The target is a PDZ domain from bovine harmonin, a scaffolding protein. The site spans a strand, a neighbouring helix and the loops around them, and the binder is an antibody Fv. Every structure and binding outcome here is a computed prediction, not an assay result.

Target sequence: DVRLLRVKKEGALDLALEGGVDSPIGKVVVSAVYEGGAAERHGGIVKGDEIMAINGKIVTDYTLAEAEAALQKAWNQGDWIDLVV

Starting binder: VH: QVQLVQSGAEVKKPGASVKVSCKASGYTFTNHFMHWVRQAPGQGLEWMGTILPRNGGTNYAQKFQGRVSMTRDTSTSTVYMELSSLRYEDTAVYYCARGISSGNFGVFPYRSRALEYWGQGTLVTVSS VL: QSVLTQPASVSGSPGQSITISCTGTSSDGGYIYYVSWYQQHPGKAPKLMIYEDKPASSGVSSRFSGSKSGNTASLTISGLQAEDEADYYCFSLISRTNLVFGGGTKLTVL

Predicted structure:
Amino acid sequence: DVRLLRVKKEGALDLALEGGVDSPIGKVVVSAVYEGGAAERHGGIVKGDEIMAINGKIVTDYTLAEAEAALQKAWNQGDWIDLVV
Amino acid sequence: QVQLVQSGAEVKKPGASVKVSCKASGYTFTNHFMHWVRQAPGQGLEWMGTILPRNGGTNYAQKFQGRVSMTRDTSTSTVYMELSSLRYEDTAVYYCARGISSGNFGVFPYRSRALEYWGQGTLVTVSS
Amino acid sequence: QSVLTQPASVSGSPGQSITISCTGTSSDGGYIYYVSWYQQHPGKAPKLMIYEDKPASSGVSSRFSGSKSGNTASLTISGLQAEDEADYYCFSLISRTNLVFGGGTKLTVL
Repeated sequence: DVRLLRVKKEGALDLALEGGVDSPIGKVVVSAVYEGGAAERHGGIVKGDEIMAINGKIVTDYTLAEAEAALQKAWNQGDWIDLVV
Repeated sequence: QVQLVQSGAEVKKPGASVKVSCKASGYTFTNHFMHWVRQAPGQGLEWMGTILPRNGGTNYAQKFQGRVSMTRDTSTSTVYMELSSLRYEDTAVYYCARGISSGNFGVFPYRSRALEYWGQGTLVTVSS
Repeated sequence: QSVLTQPASVSGSPGQSITISCTGTSSDGGYIYYVSWYQQHPGKAPKLMIYEDKPASSGVSSRFSGSKSGNTASLTISGLQAEDEADYYCFSLISRTNLVFGGGTKLTVL
């Protein structure tokens, strides 16, 4: 189930990821959504969701480190981020 | 300059509890996970858990679940670790350690996985 | 035994290079992520030396480097010096969200 989510930049994102193309999982997935962060307040992202795109950039072939760098870069820009999960 | 100053050594009897403090200075207290790590005499390092001071959220190693409690006081920039039902094998030096700097973005709580700054350690001795 | 396996000891002579390994085990092991390395001299708190594949920013010599291949991370110390004699620990996020230290490696400089 593919969803487009817009997460407002308000405090910390506090979203944990695992996986990546260089791992046995082979894809970037949400490993935790921490209490008190912007991801939790949005409510539309949950543990197990695959991150498919970040601000329109497809990340399905990314290592975990590349996906985290892309997410950090997106979070440093603008008032929100768009995630396809 | 980042400093983590811990409370002094403690001697406790089996079955008691101990609460160790770690006062932080030189950085934005609420933006970094604070971890607790212990080291029994002659043994290696053992991660116990972590707390994010912004909201008090915690994650404990399974071994300590049910016996450890981590709290913080943002007005004094202090983190506390309390270990209950003490046993002889809990004799150890207990360290607080701050996660690596994330700046203002706070995207990934586990970016604090690298333990960049360490307190001086607090010896807790459990003895009859 | 830790889910991160390190050799108990390694040794080298001044000027040589040495490598310390850190391998995730399959019994409870998931994949290791974001390995960091700590140096500890007797009686002192540990010091972060390597975060992933590069030295921590402050006070760490470029003689220290890290790498990861498959489920094994490696710490390499080139140009070995007497001050490098210490205990070394790897620390990693393991799949399913456990943070764990390896068992430690005693480095002796002969």

The prefixes H: and L: mark the binder's heavy and light chains, each numbered sequentially rather than by an antibody scheme. Unprefixed residues belong to the target, whose strand includes Leu15 to Glu18 and whose helix presents Leu64, Glu68, Leu71, Gln72, Trp75 and Asn76. Each variant is made from the baseline, the best design so far. The first baseline is the starting binder, which cannot be placed reliably on the target.

Could H:G106F and H:P109K in CDR-H3, with L:Y34V in CDR-L1, boost predicted binding? No, they likely reduce it. Neither design settles into a reliable pose, so contacts cannot explain the difference. The baseline stays.

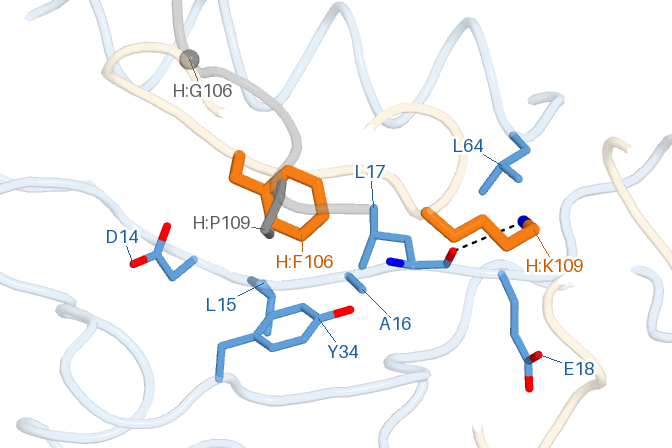
H:G106F and H:P109K are overlaid near Asp14 to Glu18, with old side chains gray, new ones orange and target residues blue. In every panel, a dashed line is a polar contact in that particular model; some don't hold up in repeat predictions, and the text doesn't count them.

Would H:F108Y and H:Y110P, both in CDR-H3, tighten or loosen the modelled grip? Tighten it greatly. A defined pose appears, in which H:Tyr108 hydrogen-bonds to Asp14, lies against Asp14, Ala16 and Tyr34, and pairs its backbone with Leu15 and Leu17. H:Pro110 rests on Glu18 and Leu64. The added hydroxyl may anchor the loop while proline stiffens it, though their shares cannot be separated. Both carry forward.

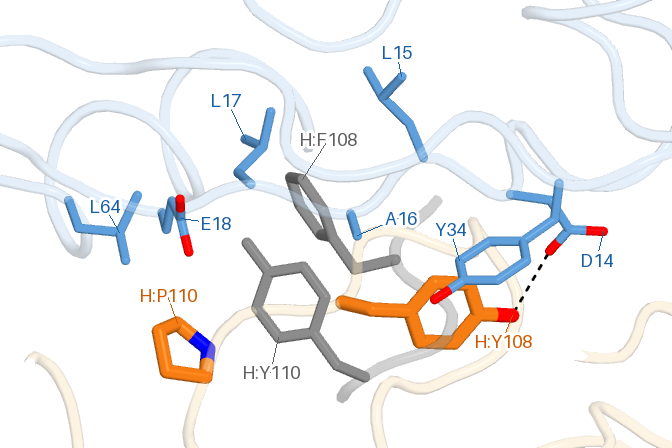
H:F108Y and H:Y110P appear with Asp14 to Glu18, Tyr34 and Leu64.

True or false: H:F33I, H:P110F and L:Y31W would favor predicted binding. False; they strongly disfavor it, and no reliable pose remains. In the baseline, H:Phe33 in CDR-H1 meets Tyr34, H:Pro110 meets Glu18 and Leu64, and L:Tyr31 in CDR-L1 meets Pro24. Losing an aromatic ring at the first position or adding bulk at the others could spoil the fit.

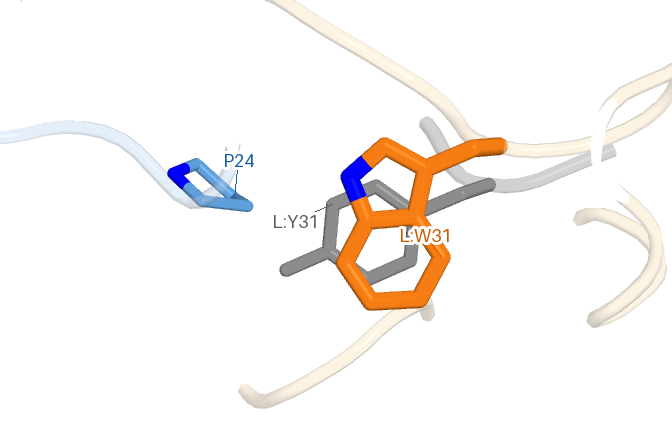
L:Y31W is overlaid beside Pro24.

Is a colleague right to expect poorer binding from H:N104H, L:Y31H and L:L93A? Yes, far poorer in the model, which no longer places the binder with confidence. H:Asn104 in CDR-H3 only grazes Ala12 in the baseline, and L:Leu93 in CDR-L3 only grazes Glu18. Histidine may cover Pro24 less well than L:Tyr31, but such modest contacts do not explain so large a drop.

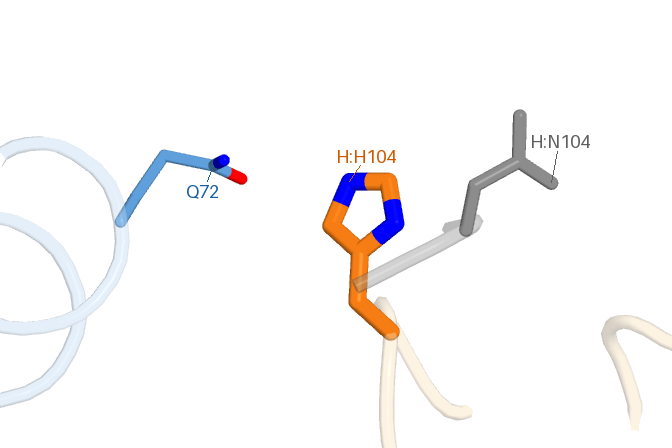
H:N104H is overlaid near Gln72.

Could H:G106Y, H:Y108R and L:Y34V strengthen predicted binding? No, they weaken it sharply and leave the pose uncertain. The baseline's H:Gly106 makes backbone hydrogen bonds with Asp14 and Leu15, where a large side chain may not fit. Arginine might suit acidic Asp14, but it lacks the flat ring of H:Tyr108. Valine also cannot keep the hydrogen bond from L:Tyr34 to the Gly19 backbone.

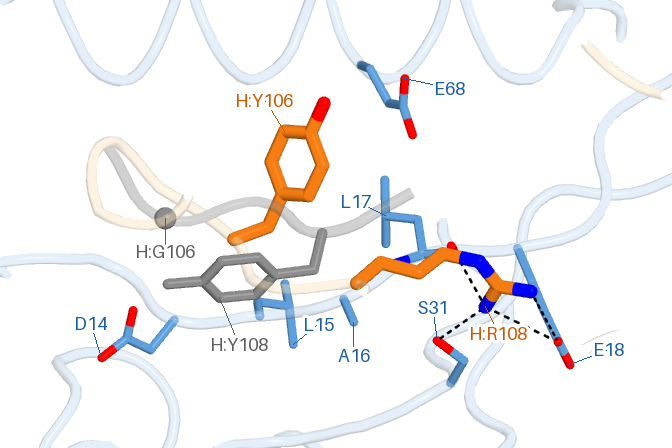
H:Y108R and H:G106Y appear with Asp14 to Glu18, Ser31 and Glu68.

Would H:Y108W and H:P109H firm up or loosen the predicted hold? Loosen it greatly, with no dependable pose left. Tryptophan is aromatic but bulkier than H:Tyr108, and lacks its hydroxyl for Asp14. Histidine replaces the rigid proline that lies against Glu68. Either could upset the loop's fit along the strand.

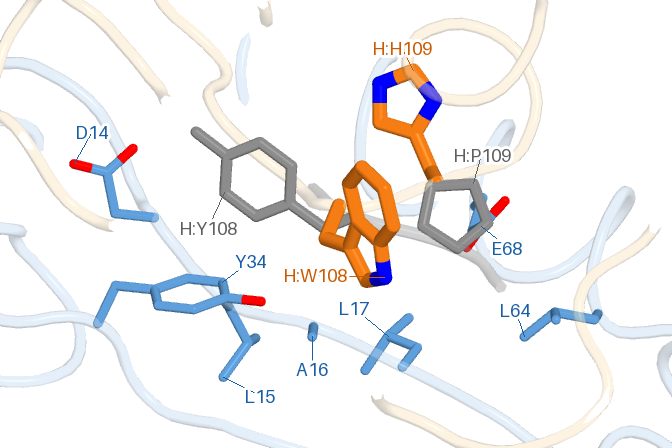
H:Y108W and H:P109H appear with Asp14 to Leu17, Tyr34, Leu64 and Glu68.

True or false: H:F105Y, H:G106P and L:Y31I would improve computed binding. False; it falls steeply and the pose becomes unreliable. The baseline's H:Phe105 pairs its backbone with Leu13 and lies on Leu71, Gln72 and Trp75, a largely nonpolar patch that may not welcome a hydroxyl. Proline has no backbone NH, which could break the pairing at H:Gly106. Isoleucine removes the ring over Pro24.

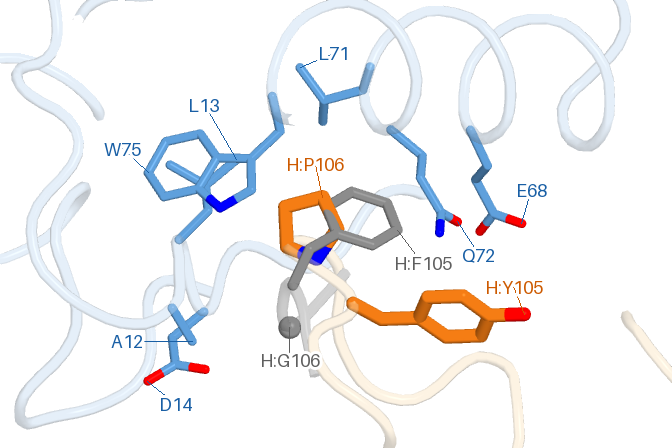
H:G106P and H:F105Y appear with Ala12 to Asp14, Leu71, Gln72 and Trp75.

Should we expect H:F105P, H:P110I and L:T97E to bind more poorly than the baseline? Yes, predicted binding is weaker, although a pose survives. H:Pro105 merely brushes Ala12 and Trp75, giving up phenylalanine's helix packing and its bond to Leu13. H:Ile110 keeps Leu64 and trades the Glu18 contact for a backbone hydrogen bond to Glu68. In CDR-L3, L:Glu97 gains a hydrogen bond to Ser31. However, H:Val107 and H:Tyr108 both lose Leu17, so the loop's looser seating probably outweighs the gains.

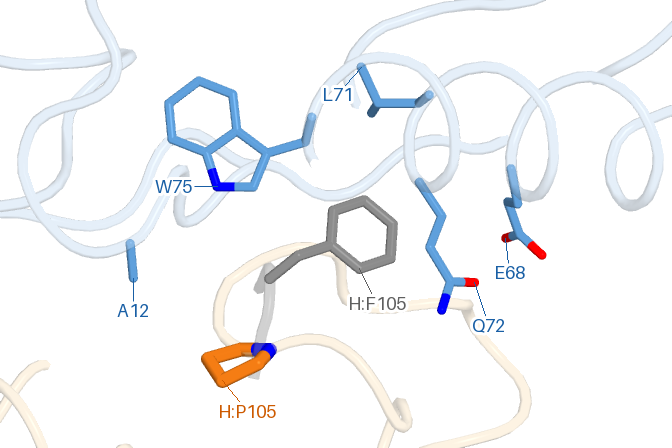
H:F105P appears with Ala12, Glu68, Leu71, Gln72 and Trp75.

Could H:N55S, in CDR-H2, boost binding? Yes, it likely does. Asparagine hydrogen-bonds to Asp14 and the Glu35 backbone, whereas serine simply rests against Glu35. Elsewhere, H:Arg113 gains a hydrogen bond to Tyr34. The smaller side chain may let neighbouring loops settle better, even at the cost of its own hydrogen bonds. This variant becomes the baseline.

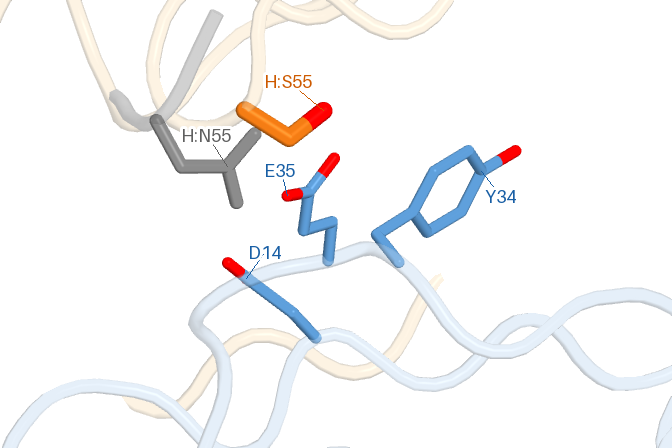
H:N55S appears with Asp14, Tyr34 and Glu35.

Would L:Y31K and L:Y33L tighten or slacken the modelled grip? Slacken it severely, and the binder can no longer be placed reliably. In the baseline, L:Tyr31 covers Ser23 and Pro24, while L:Tyr33 covers Glu18 and Ile25. Lysine and leucine probably cannot replace these broad rings against the target's loop.

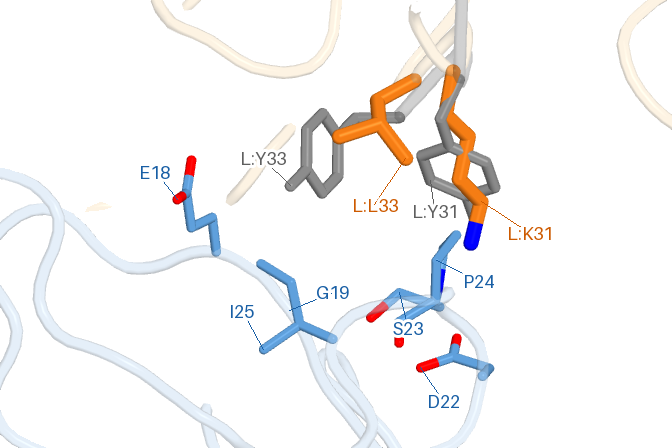
L:Y33L and L:Y31K are overlaid near Glu18 and Asp22 to Ile25.

True or false: H:R54D and H:P109Y would favor predicted binding. False; they disfavor it heavily, and the pose is uncertain. H:Arg54 in CDR-H2 lies against Ala12 and forms a salt bridge with Asp14, so aspartate would put like charges together. Tyrosine also replaces the compact proline beside Glu68, and either mutation could be responsible.

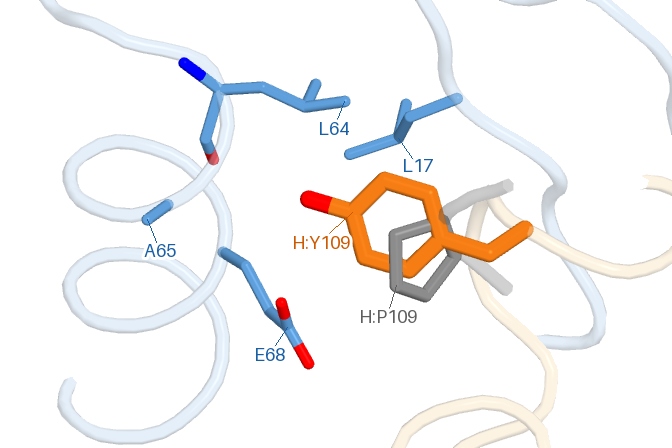
H:P109Y is overlaid near Leu17, Leu64, Ala65 and Glu68.

Is it fair to expect weaker binding from H:F105W, H:Y108F and L:Y31S? Yes, much weaker by prediction, with no convincing pose. Phenylalanine lacks the hydroxyl that H:Tyr108 offers Asp14, tryptophan may crowd the helix around Leu71 and Trp75, and serine offers Ser23 and Pro24 little surface.

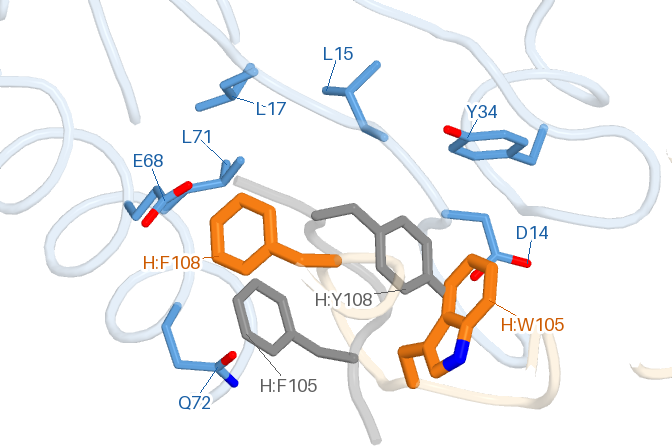
H:Y108F and H:F105W appear with Asp14, Leu17, Tyr34, Leu71 and Gln72.

Could H:G57S, in CDR-H2, raise predicted binding? No, it lowers it greatly, and the pose becomes unreliable. H:Gly57 has no lasting contact with the target, so contacts give no explanation.

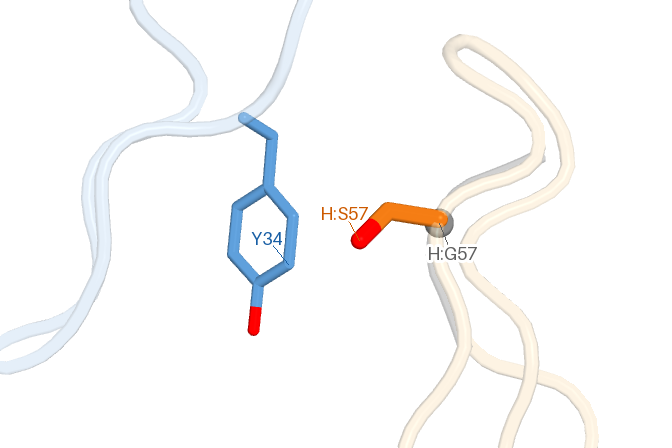
H:G57S is overlaid near Tyr34.

Would H:L52H, H:P109A and L:R96Q tighten or loosen the predicted grip? Neither, most likely. In CDR-H2, H:His52 meets Tyr34 just as leucine does. H:Ala109 only skims Leu17, Leu64 and Glu68, and L:Gln96 in CDR-L3 stays against Glu18 without arginine's salt bridge. New contacts from H:Val107 to Leu13 and L:Tyr33 to Pro24 may offset the losses. The baseline stays.

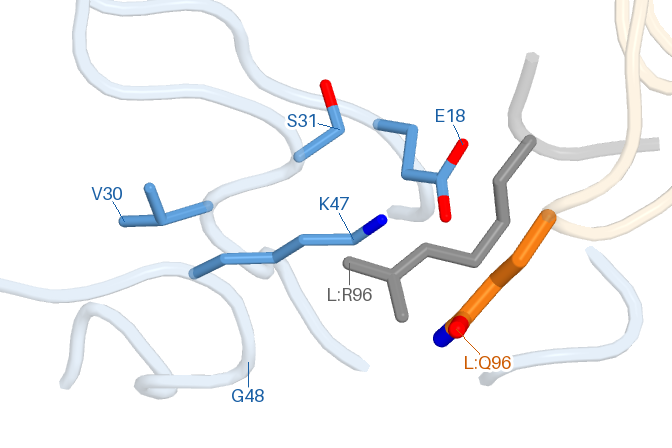
L:R96Q appears with Glu18, Val30, Ser31 and Lys47.

True or false: H:G57S, H:V107I and L:T97E would favor computed binding. True. H:Ile107 keeps valine's contacts with Leu17 and Leu71 and also reaches Gln72. L:Glu97 forms a salt bridge with Lys47, which threonine scarcely reaches, while H:Ser57 lightly brushes Tyr34 and Glu35. Fuller packing and charge pairing plausibly explain the gain, but neither is tested alone. Since H:G57S fares badly by itself, its effect seems to depend on context. All three carry forward.

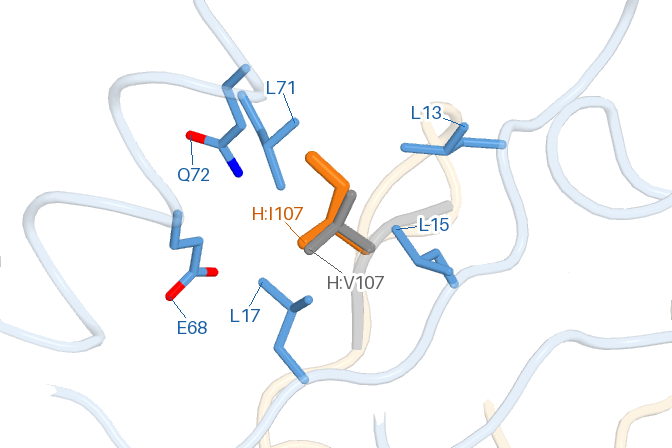
H:V107I appears with Leu13, Leu15, Leu17, Glu68, Leu71 and Gln72.

Is a colleague right to expect poorer binding from H:I107V, H:Y108F and H:P110Y? Yes, far poorer in the model, and the pose shifts. H:Phe108 gives up Asp14 and the strand pairing to lie on Leu17, Glu68 and Leu71, while H:Tyr110 makes no stable contact. H:Val107 now pairs with Leu15, and H:Gly106 takes over Leu13 from H:Phe105, which also loses Trp75 to H:Val107. The loop appears to slip by one residue along the strand. The baseline stays.

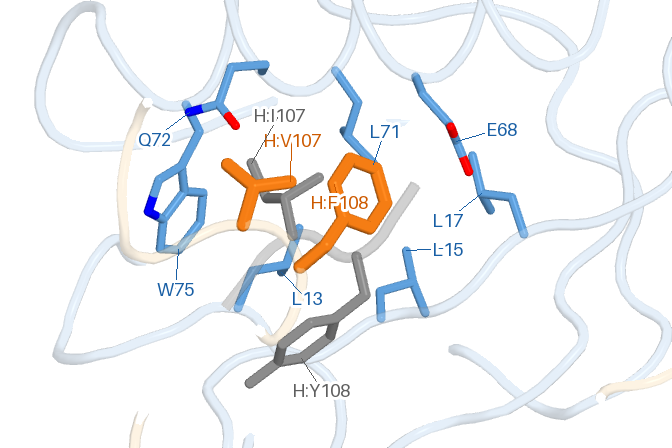
H:I107V and H:Y108F are overlaid near Leu13, Leu15, Leu17, Leu71 and Trp75.

The best design overall carries H:N55S, H:G57S, H:V107I, H:F108Y, H:Y110P and L:T97E. It is predicted to bind far better than the starting binder, with moderate confidence in its interface.

Final binder: VH: QVQLVQSGAEVKKPGASVKVSCKASGYTFTNHFMHWVRQAPGQGLEWMGTILPRSGSTNYAQKFQGRVSMTRDTSTSTVYMELSSLRYEDTAVYYCARGISSGNFGIYPPRSRALEYWGQGTLVTVSS VL: QSVLTQPASVSGSPGQSITISCTGTSSDGGYIYYVSWYQQHPGKAPKLMIYEDKPASSGVSSRFSGSKSGNTASLTISGLQAEDEADYYCFSLISRENLVFGGGTKLTVL

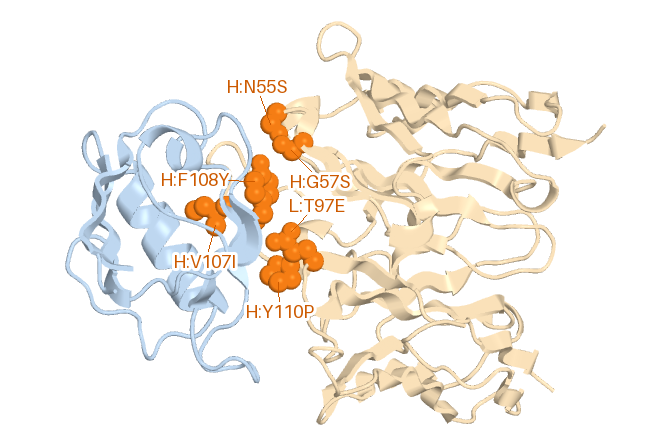
The whole final complex has the target in pale blue, the binder in pale orange and side chains that differ from the start as orange spheres.

What does this target want from a binder? The predictions favor a CDR-H3 whose backbone pairs with Leu13, Asp14, Leu15 and Leu17, through H:Phe105, H:Gly106 and H:Tyr108. Its side chains supply a ring for Trp75 at H:Phe105, branched nonpolar bulk for Leu17 and Leu71 at H:Ile107, a hydroxyl-bearing ring for Asp14 at H:Tyr108, and a compact turn over Glu18 and Leu64 at H:Pro110.

Around this core, the models favor opposite charges: H:Arg54 with Asp14, H:Arg111 with Glu68 and L:Glu97 with Lys47. They also favor a small residue at H:Ser55 and rings at H:Phe33, L:Tyr31 and L:Tyr34, which meet Tyr34, Pro24 and Leu64 respectively.

The predictions argue against proline at H:Phe105 or H:Gly106, bulky replacements for H:Gly106, H:Pro109 or H:Pro110, losing H:Tyr108 or the CDR-L1 tyrosines, and an acid facing Asp14. Most of these warnings come from combined mutations, so they apply less certainly to any one position.